Reading a nanobody's mutations against a Fromanvirus minor tail protein

The target, a minor tail protein of an unclassified Fromanvirus, or possibly one domain of it: MNPNDHYTFAIYYEAQQEIDGPWLPYISVCADLEEAQMVYAIAGPAFSQDPTIRNFVLVYSPKLNWQPYTG

The starting binder, a nanobody: QVQLVESGGGLVQAGGSLRLSCAASERNFITYTMGWFRQAPGKEREFVAAISGIGSRTDYADSVKGRFTISRDNNKNTISLQMNSLKPEDTAVYYCAASRPLFTDSRPEGYYHWGQGTQVTVSS

Folding the sequences together gives this model.
């Protein structure tokens, strides 16, 4: 099974825009699993070292599957 | 606090080129998405280009595609905007901007940190 046929992949994290500001969630939707894995690996060390970033994780969700409305 | 300082603006003839730079005083520059915006007299600030922290994504306004190139140097904490084939309508103050989203954003509201701007004037 090719996961890209069934799922959308993204990077999730929380960050402060200013030191001691509110933690805001960010989700960055990737083009496919390969981009998500690459971004996660490349950005991981920098994001892990930044005390204003937390909960950095690769996430997925089923793809939307629009159907014609027949009602 | 993130501080951004633009440089490289000036007067240039139409058809010419300029390279803008933006220096960031940032503890972890790679975690920021960076953008260039511009504002001409009497007009609203408009999107020019943006680049993700890892450089994996770039985005350009349609009016500058093919002529402008955004790049970043995470070792020097800088981004640059190479502007080629300049036109009089490119005349504006150019602003560097930064925010936390991992990928680019073309909206000024997505950016929390701004430089003071550098003037670019393109003469006929």
């Amino acid at each position: 099974m090719n996961p890209n046929d069934h799922y959308t992949f993204a990077i999730y994290y929380e960050a402060q825009q200013e030191i001691d500001g509110p933690w805001l969630p960010y989700i960055s939707v990737c083009a496919d699993l390969e981009e998500a894995q690459m971004v996660y690996a490349i950005a991981g060390p920098a994001f892990s070292q930044d005390p204003t970033i937390r909960n950095f994780v690769l996430v997925y969700s089923p793809k939307l599957n629009w159907q014609p409305y027949t009602g | 606090q993130v501080q951004l300082v633009e440089s490289g603006g000036g007067l240039v003839q139409a058809g010419g080129s300029l390279r803008l730079s933006c220096a960031a005083s940032e503890r972890n520059f790679i975690t920021y998405t960076m953008g260039w915006f511009r504002q001409a007299p009497g007009k609203e600030r408009e999107f020019v280009a943006a680049i993700s922290g890892i450089g994996s994504r770039t985005d350009y306004a349609d009016s500058v595609k093919g002529r402008f190139t955004i790049s970043r140097d995470n070792n020097k904490n800088t981004i640059s905007l190479q502007m080629n084939s300049l036109k009089p309508e490119d005349t504006a103050v150019y602003y560097c901007a930064a925010s936390r989203p991992l990928f680019t954003d073309s909206r000024p509201e997505g950016y929390y940190h701004w430089g003071q701007g550098t003037q670019v004037t393109v003469s006929s």

Residues are numbered sequentially along each chain, not by an antibody scheme. The target site combines a helical stretch from Glu35 to Phe47, strand residues including Tyr13, Tyr26 and Ser28, and loop residues including Gln17 and Asp50. All structures and binding effects here are computed, not measured.

Each design is compared with the parent sequence, the best so far. The starting nanobody cannot be placed reliably on the target, so its residues have no assignable contacts.

1. Problem: R27Y/S56I/R100P/Y112L touches all three binding loops, CDR1 to CDR3, and removes two positive charges. Does it make the binder stickier in the model? Solution: No, it is predicted to be less sticky. Its placement is also uncertain, so no contact explains the drop.

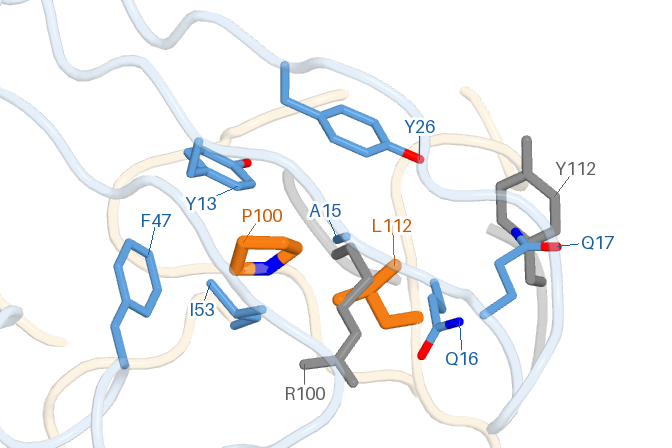
R100P/Y112L near target Tyr13, Gln17 and Tyr26, with old side chains gray, new ones orange and target residues blue. Dashes in these pictures mark polar contacts in a single prediction; the text follows the consensus of the predictions, so the two can differ.

2. Problem: Suppose Y32P/I54S/L102F/Y112W were present, with proline in CDR1, a small polar residue in CDR2 and larger side chains in CDR3. Would this be a poorer binder? Solution: Yes, a poorer one by prediction, with no dependable structure to show why.

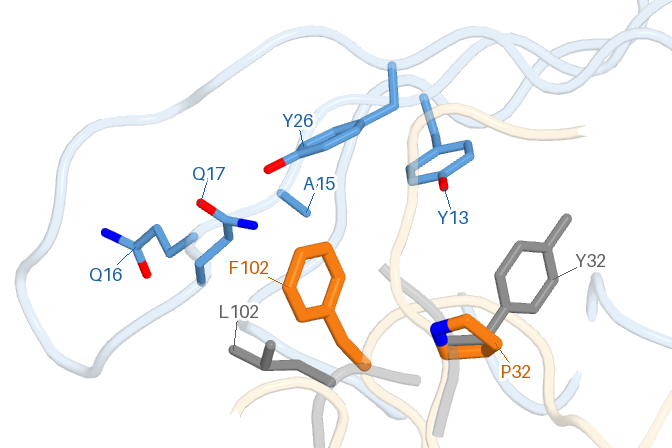
L102F/Y32P near target Tyr13, Gln17 and Tyr26, with the old binder overlaid on the new pose.

3. Problem: R27L/P101S/L102R/Y112F removes an arginine from CDR1, adds one to CDR3, and takes away a proline ring and a tyrosine hydroxyl. Would it be a gain or a loss for binding? Solution: A predicted loss. The binding geometry stays unresolved.

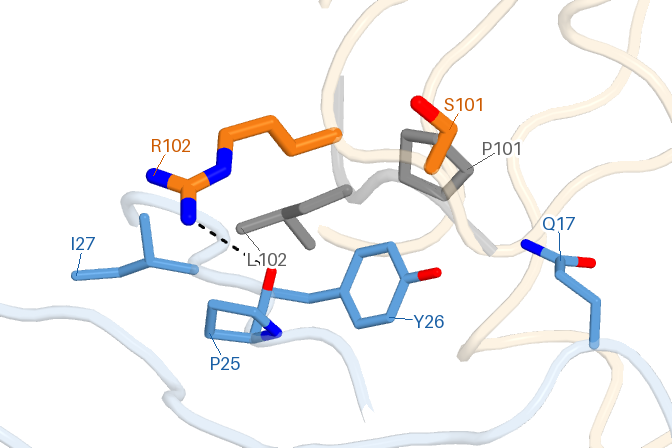
L102R/P101S near target Gln17, Tyr26 and Ile27, with the old binder overlaid on the new pose.

4. Problem: Y32T/L102F/Y112R replaces tyrosines in CDR1 and CDR3 with polar residues and makes position 102 aromatic. Is it best labelled gain, loss or neutral? Solution: Loss, as modelled. Without a trustworthy interface, the cause is unknown.

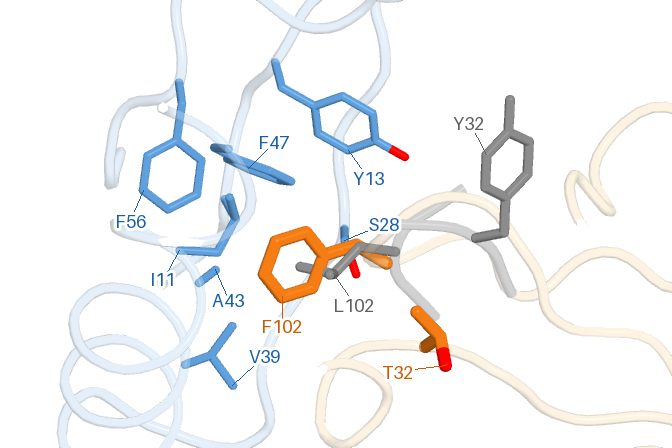
L102F/Y32T near target Ile11, Tyr13, Val39 and Phe47.

5. Problem: T31I/F103D/Y112K removes a hydroxyl from CDR1 and swaps two CDR3 rings for charges. Is it deleterious to binding? Solution: Yes, it is predicted to be deleterious, and the nanobody still finds no definite seat.

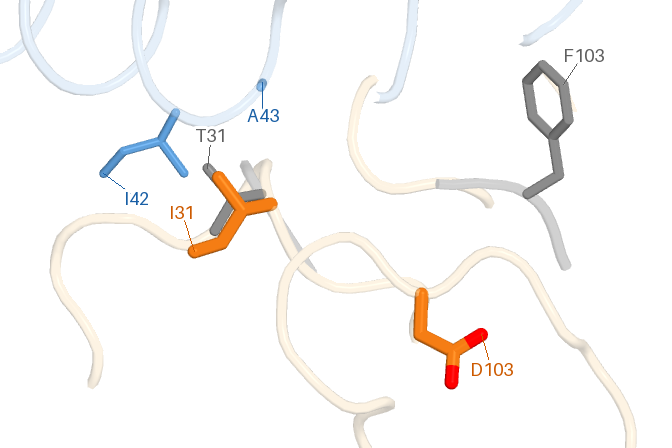
T31I/F103D near target Ile42 and Ala43, with the old binder overlaid on the new pose.

6. Problem: R27K/R100T/Y112E keeps a positive charge in CDR1 while making CDR3 more negative. Does it make the binder stickier? Solution: No, the model finds it less sticky. The complex is too uncertain to blame the charge.

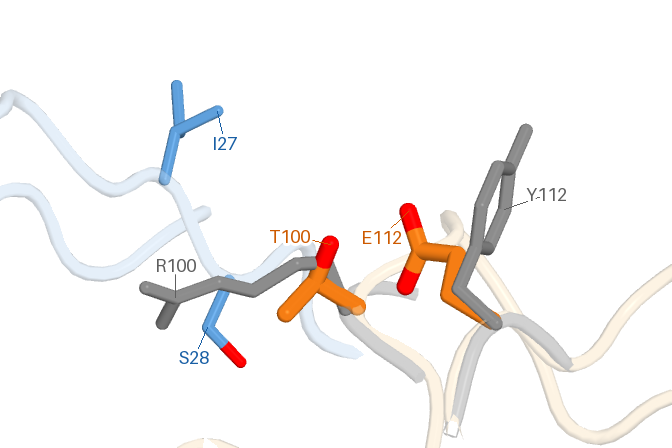
R100T/Y112E near target Ile27 and Ser28, with the old binder overlaid on the new pose.

7. Problem: Suppose N28E/R100K/L102T were present, adding an acid to CDR1 and, in CDR3, trading arginine for lysine and leucine for a smaller polar residue. Would the binder be poorer? Solution: Yes, it is expected to be poorer, again without reliable contacts to interpret.

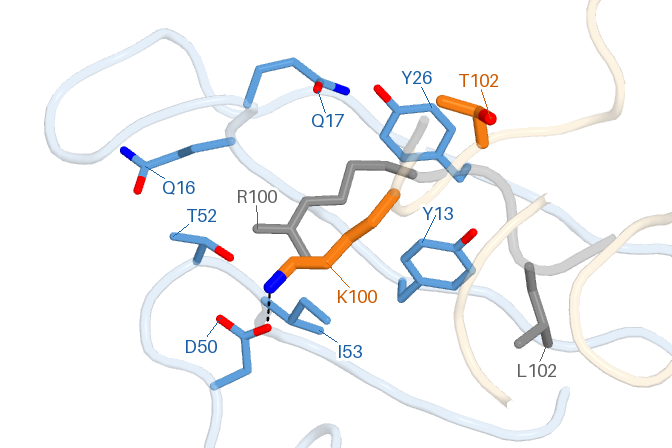
R100K/L102T near target Tyr13, Tyr26, Asp50 and Thr52.

8. Problem: R57Y/S99G/P101V/L102S puts a ring in CDR2 and probably loosens the CDR3 backbone. Would it be a gain or a loss? Solution: A computed loss. No convincing arrangement on the target emerges.

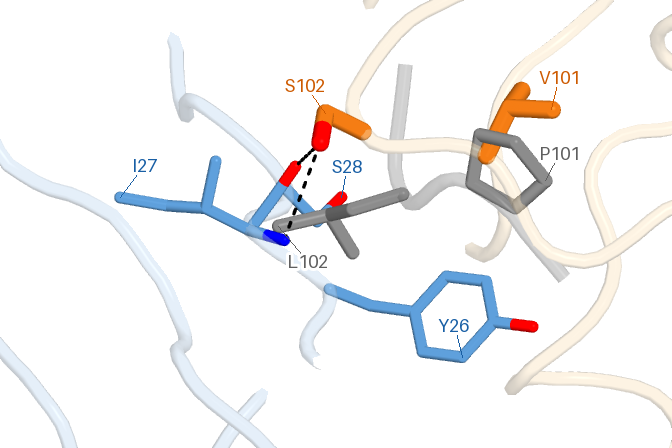
L102S/P101V near target Tyr26, Ile27 and Ser28, with the old binder overlaid on the new pose.

9. Problem: R27N/R57Y/F103L neutralizes arginines in CDR1 and CDR2 and trades a CDR3 ring for leucine. Which label fits: gain, loss or neutral? Solution: Neutral, by prediction, and the starting sequence remains the parent. A tie between two poorly placed binders says little about these positions.

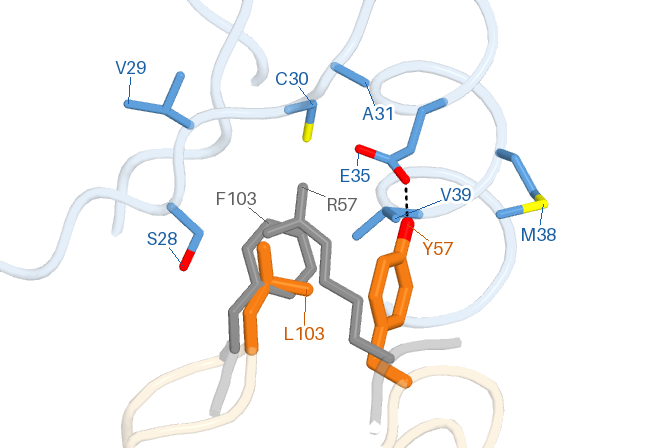
F103L/R57Y near target Ser28, Cys30, Glu35 and Val39.

10. Problem: Y32F/P101R/Y112H removes a CDR1 hydroxyl and gives CDR3 an arginine and a histidine. Is it deleterious to binding? Solution: No, it is predicted to be strongly advantageous, and it becomes the parent sequence. The nanobody now has a defined position. Its His112 rests against target Gln17 and hydrogen-bonds to it, its Arg101 lies against target Tyr26, and its Phe32 makes no lasting contact. Histidine's compact polar ring may suit the glutamine amide, and losing proline may let CDR3 reshape, but no mutation can be credited alone.

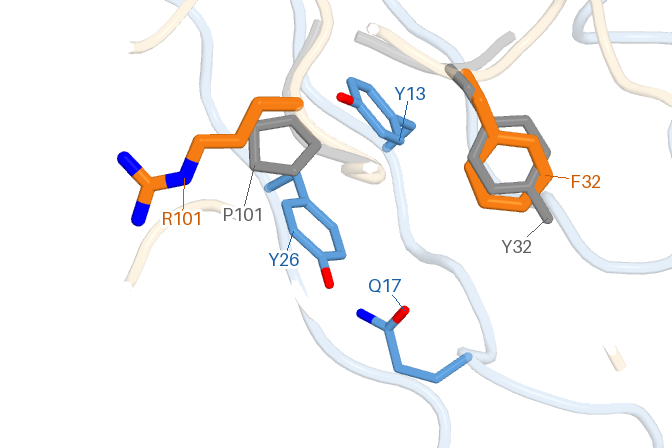
P101R/Y32F near target Tyr13, Gln17 and Tyr26.

11. Problem: Binder Thr31 nestles against target Ala46, Phe47, Asp50 and Ile53, hydrogen-bonding to Asp50. Binder Phe103 covers target Ser28, Cys30 and Val39, while His112 holds target Gln17. Does T31I/F103N/H112K make the binder stickier? Solution: No, it is predicted to be far less sticky. The nanobody binds differently, with Ile31 against target Val39 and Ile42, Asn103 against target Tyr26, and Lys112 in a salt bridge with target Asp50. Losing a hydroxyl and two rings together probably undoes the earlier fit.

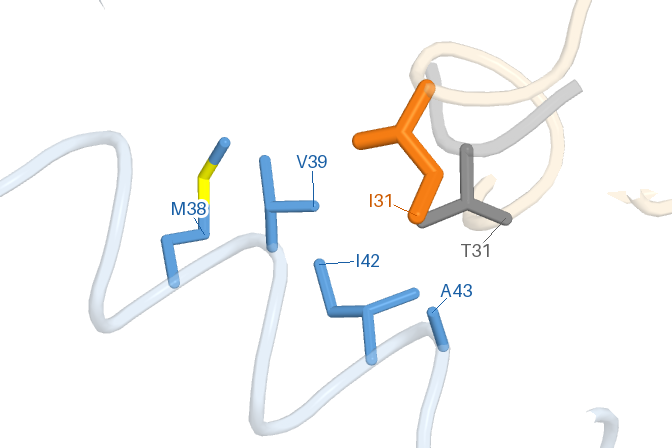
T31I near target Met38, Val39, Ile42 and Ala43, with the old binder overlaid on the new pose.

12. Problem: Binder Ile30 in CDR1 only grazes target Ala46, and Gly55 in CDR2 and Gly110 in CDR3 make no persistent contact. Suppose I30G/G55V/G110D were present. Would the binder be poorer? Solution: No, it is predicted to be better, and all three mutations enter the parent sequence. Val55 meets Val39 on the target helix, while Gly30 and Asp110 have no stable partners. The added nonpolar contact may help, though altered loop flexibility could also matter.

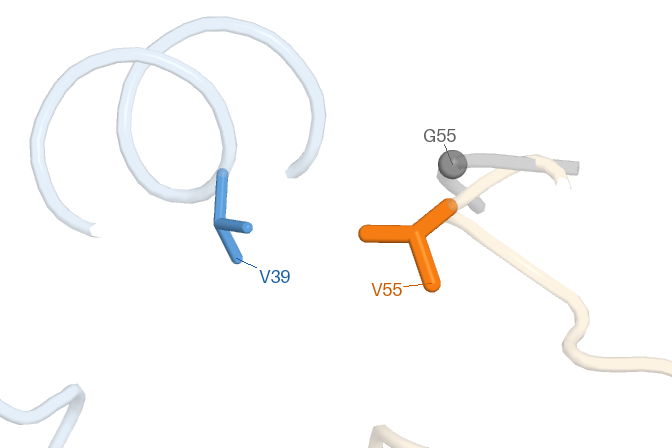
G55V beside target Val39.

13. Problem: Binder Asn28 has no regular partner, Ile54 lies against target Ile42, Ala43 and Phe47, and Arg57 forms a salt bridge with target Glu35. Binder Arg100 leans on target Ala15, Tyr26 and Ile53, pairs with Asp50, hydrogen-bonds to Thr52 and makes a backbone hydrogen bond to Tyr13. Would N28S/I54L/R57Y/R100G be a gain or a loss? Solution: A large predicted loss, and the binder can no longer be placed with confidence. R100G is a likely cause, since glycine supplies neither arginine's reach nor its charge. Proline, threonine and lysine there also appear in weaker designs, though always alongside other mutations.

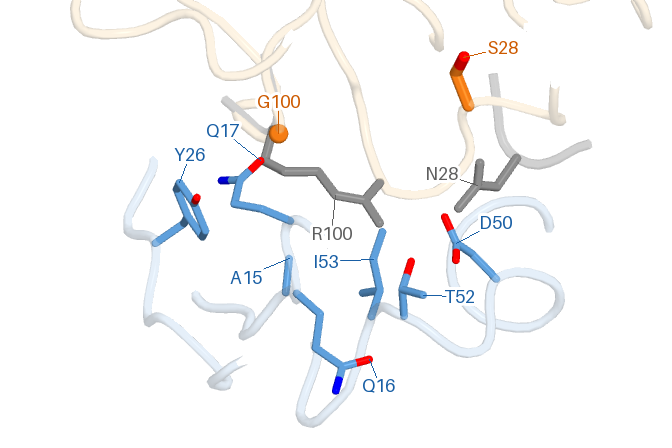
R100G/N28S near target Ala15, Tyr26, Asp50 and Thr52, with the variant overlaid on the earlier pose.

14. Problem: Binder Gly53 and Ser56 in CDR2 and Ser106 in CDR3 lack consistent contacts, while Arg57 pairs with target Glu35. Should G53S/S56G/R57Y/S106R be labelled gain, loss or neutral? Solution: Gain, as modelled, and this is the new parent sequence. Tyr57 hydrogen-bonds to target Glu35 and lies against target Met38. Ser53 brushes target Phe47, while Gly56 and Arg106 stay unengaged. Elsewhere, binder Arg27 gains a hydrogen bond to the backbone of target Gln17, and binder Ile54 shifts from target Phe47 to Val39. Binder Val55 and Arg101 lose their contacts with target Val39 and Tyr26. Tyrosine plausibly suits a helix offering both an acid and a greasy methionine, but R57Y also occurs in designs 8, 9 and 13, so it guarantees no gain.

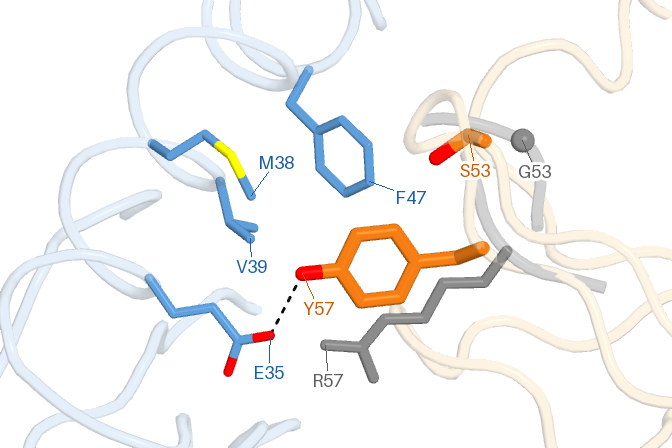
R57Y/G53S near target Glu35, Met38, Val39 and Phe47.

15. Problem: Binder Tyr57 engages target Glu35 and Met38, binder Phe103 covers target Ser28, Cys30 and Val39, and binder Thr104 has no fixed partner. Is Y57R/F103W/T104D deleterious to binding? Solution: Yes, deleterious in the model. Arg57 restores the salt bridge to target Glu35 but gives up Met38. Trp103 keeps target Ser28 and Val39 and hydrogen-bonds to the Val29 backbone, but loses Cys30. Asp104 finds no partner, and binder Arg101 returns to target Tyr26. The new polar bonds may not repay the lost packing.

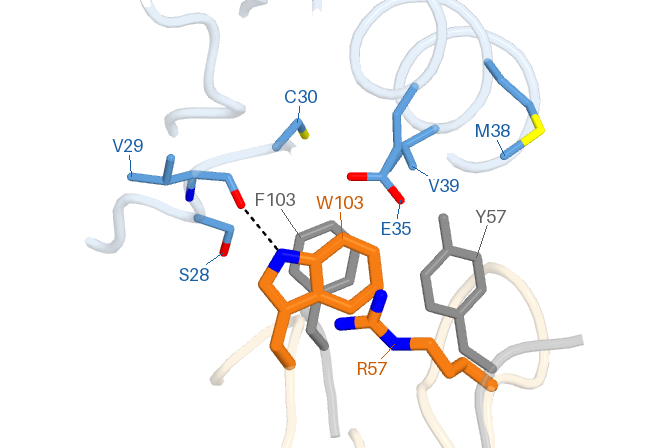
F103W/Y57R near target Val29, Cys30, Glu35 and Met38.

16. Problem: Binder Leu102 sits among target Ile11, Tyr13, Ser28, Val39 and Phe47, with a backbone hydrogen bond to Tyr13. Binder Phe32 just skims target Gln17, and Tyr57 and Phe103 have the partners just described. Does F32L/Y57V/L102Y/F103L make the binder stickier? Solution: No, it is predicted to be much less sticky, and its placement becomes unreliable. Tyrosine may fit poorly in the largely nonpolar hollow that leucine fills, while smaller residues at 57 and 103 probably give up packing. These effects cannot be separated.

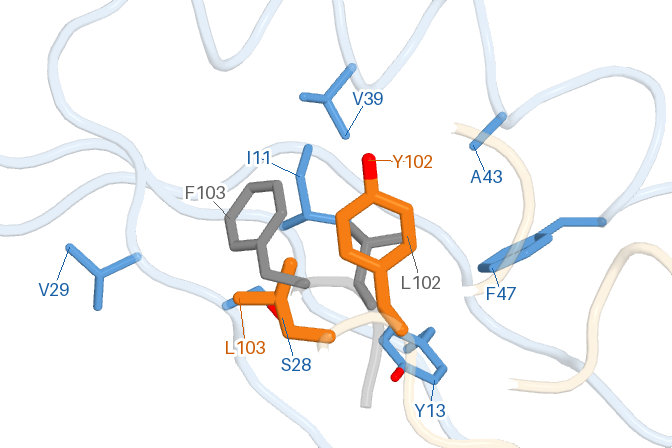
L102Y/F103L near target Ile11, Tyr13, Val39 and Phe47.

Design 14 is the best overall, carrying Y32F/P101R/Y112H, I30G/G55V/G110D and G53S/S56G/R57Y/S106R. It has a confidently modelled interface and is predicted to bind far better than the start.

Its sequence: QVQLVESGGGLVQAGGSLRLSCAASERNFGTFTMGWFRQAPGKEREFVAAISSIVGYTDYADSVKGRFTISRDNNKNTISLQMNSLKPEDTAVYYCAASRRLFTDRRPEDYHHWGQGTQVTVSS

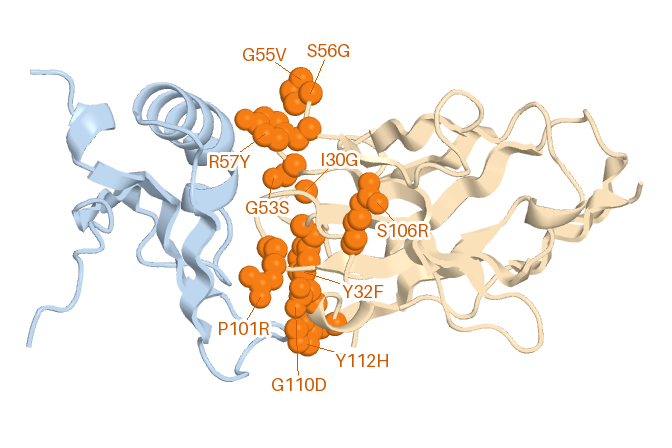
The final complex, with the target pale blue, the binder pale orange and side chains that differ from the start as orange spheres.

The predictions favor a binder that fills the nonpolar surface between the target's strands and helix. Binder Leu102 fits among target Ile11, Tyr13, Val39 and Phe47, with Phe103 beside it over target Ser28 and Cys30. Along the helix, they favor an aliphatic Ile54 against target Val39, Ile42 and Ala43, and the ring and hydroxyl of Tyr57 against target Met38 and Glu35.

Around this core, they favor specific polar partners. The long, positive Arg100 and the small hydroxyl of Thr31 both address target Asp50. Binder His112, His113 and Arg27 hydrogen-bond to target Gln17, and both arginines also reach target Thr52.

Since mutations always come in groups here, each preference is an inference. The predictions argue against replacing Arg100, making position 102 aromatic or polar, putting a polar residue or tryptophan at 103, removing the Thr31 hydroxyl, or trading His112 for a long charged side chain.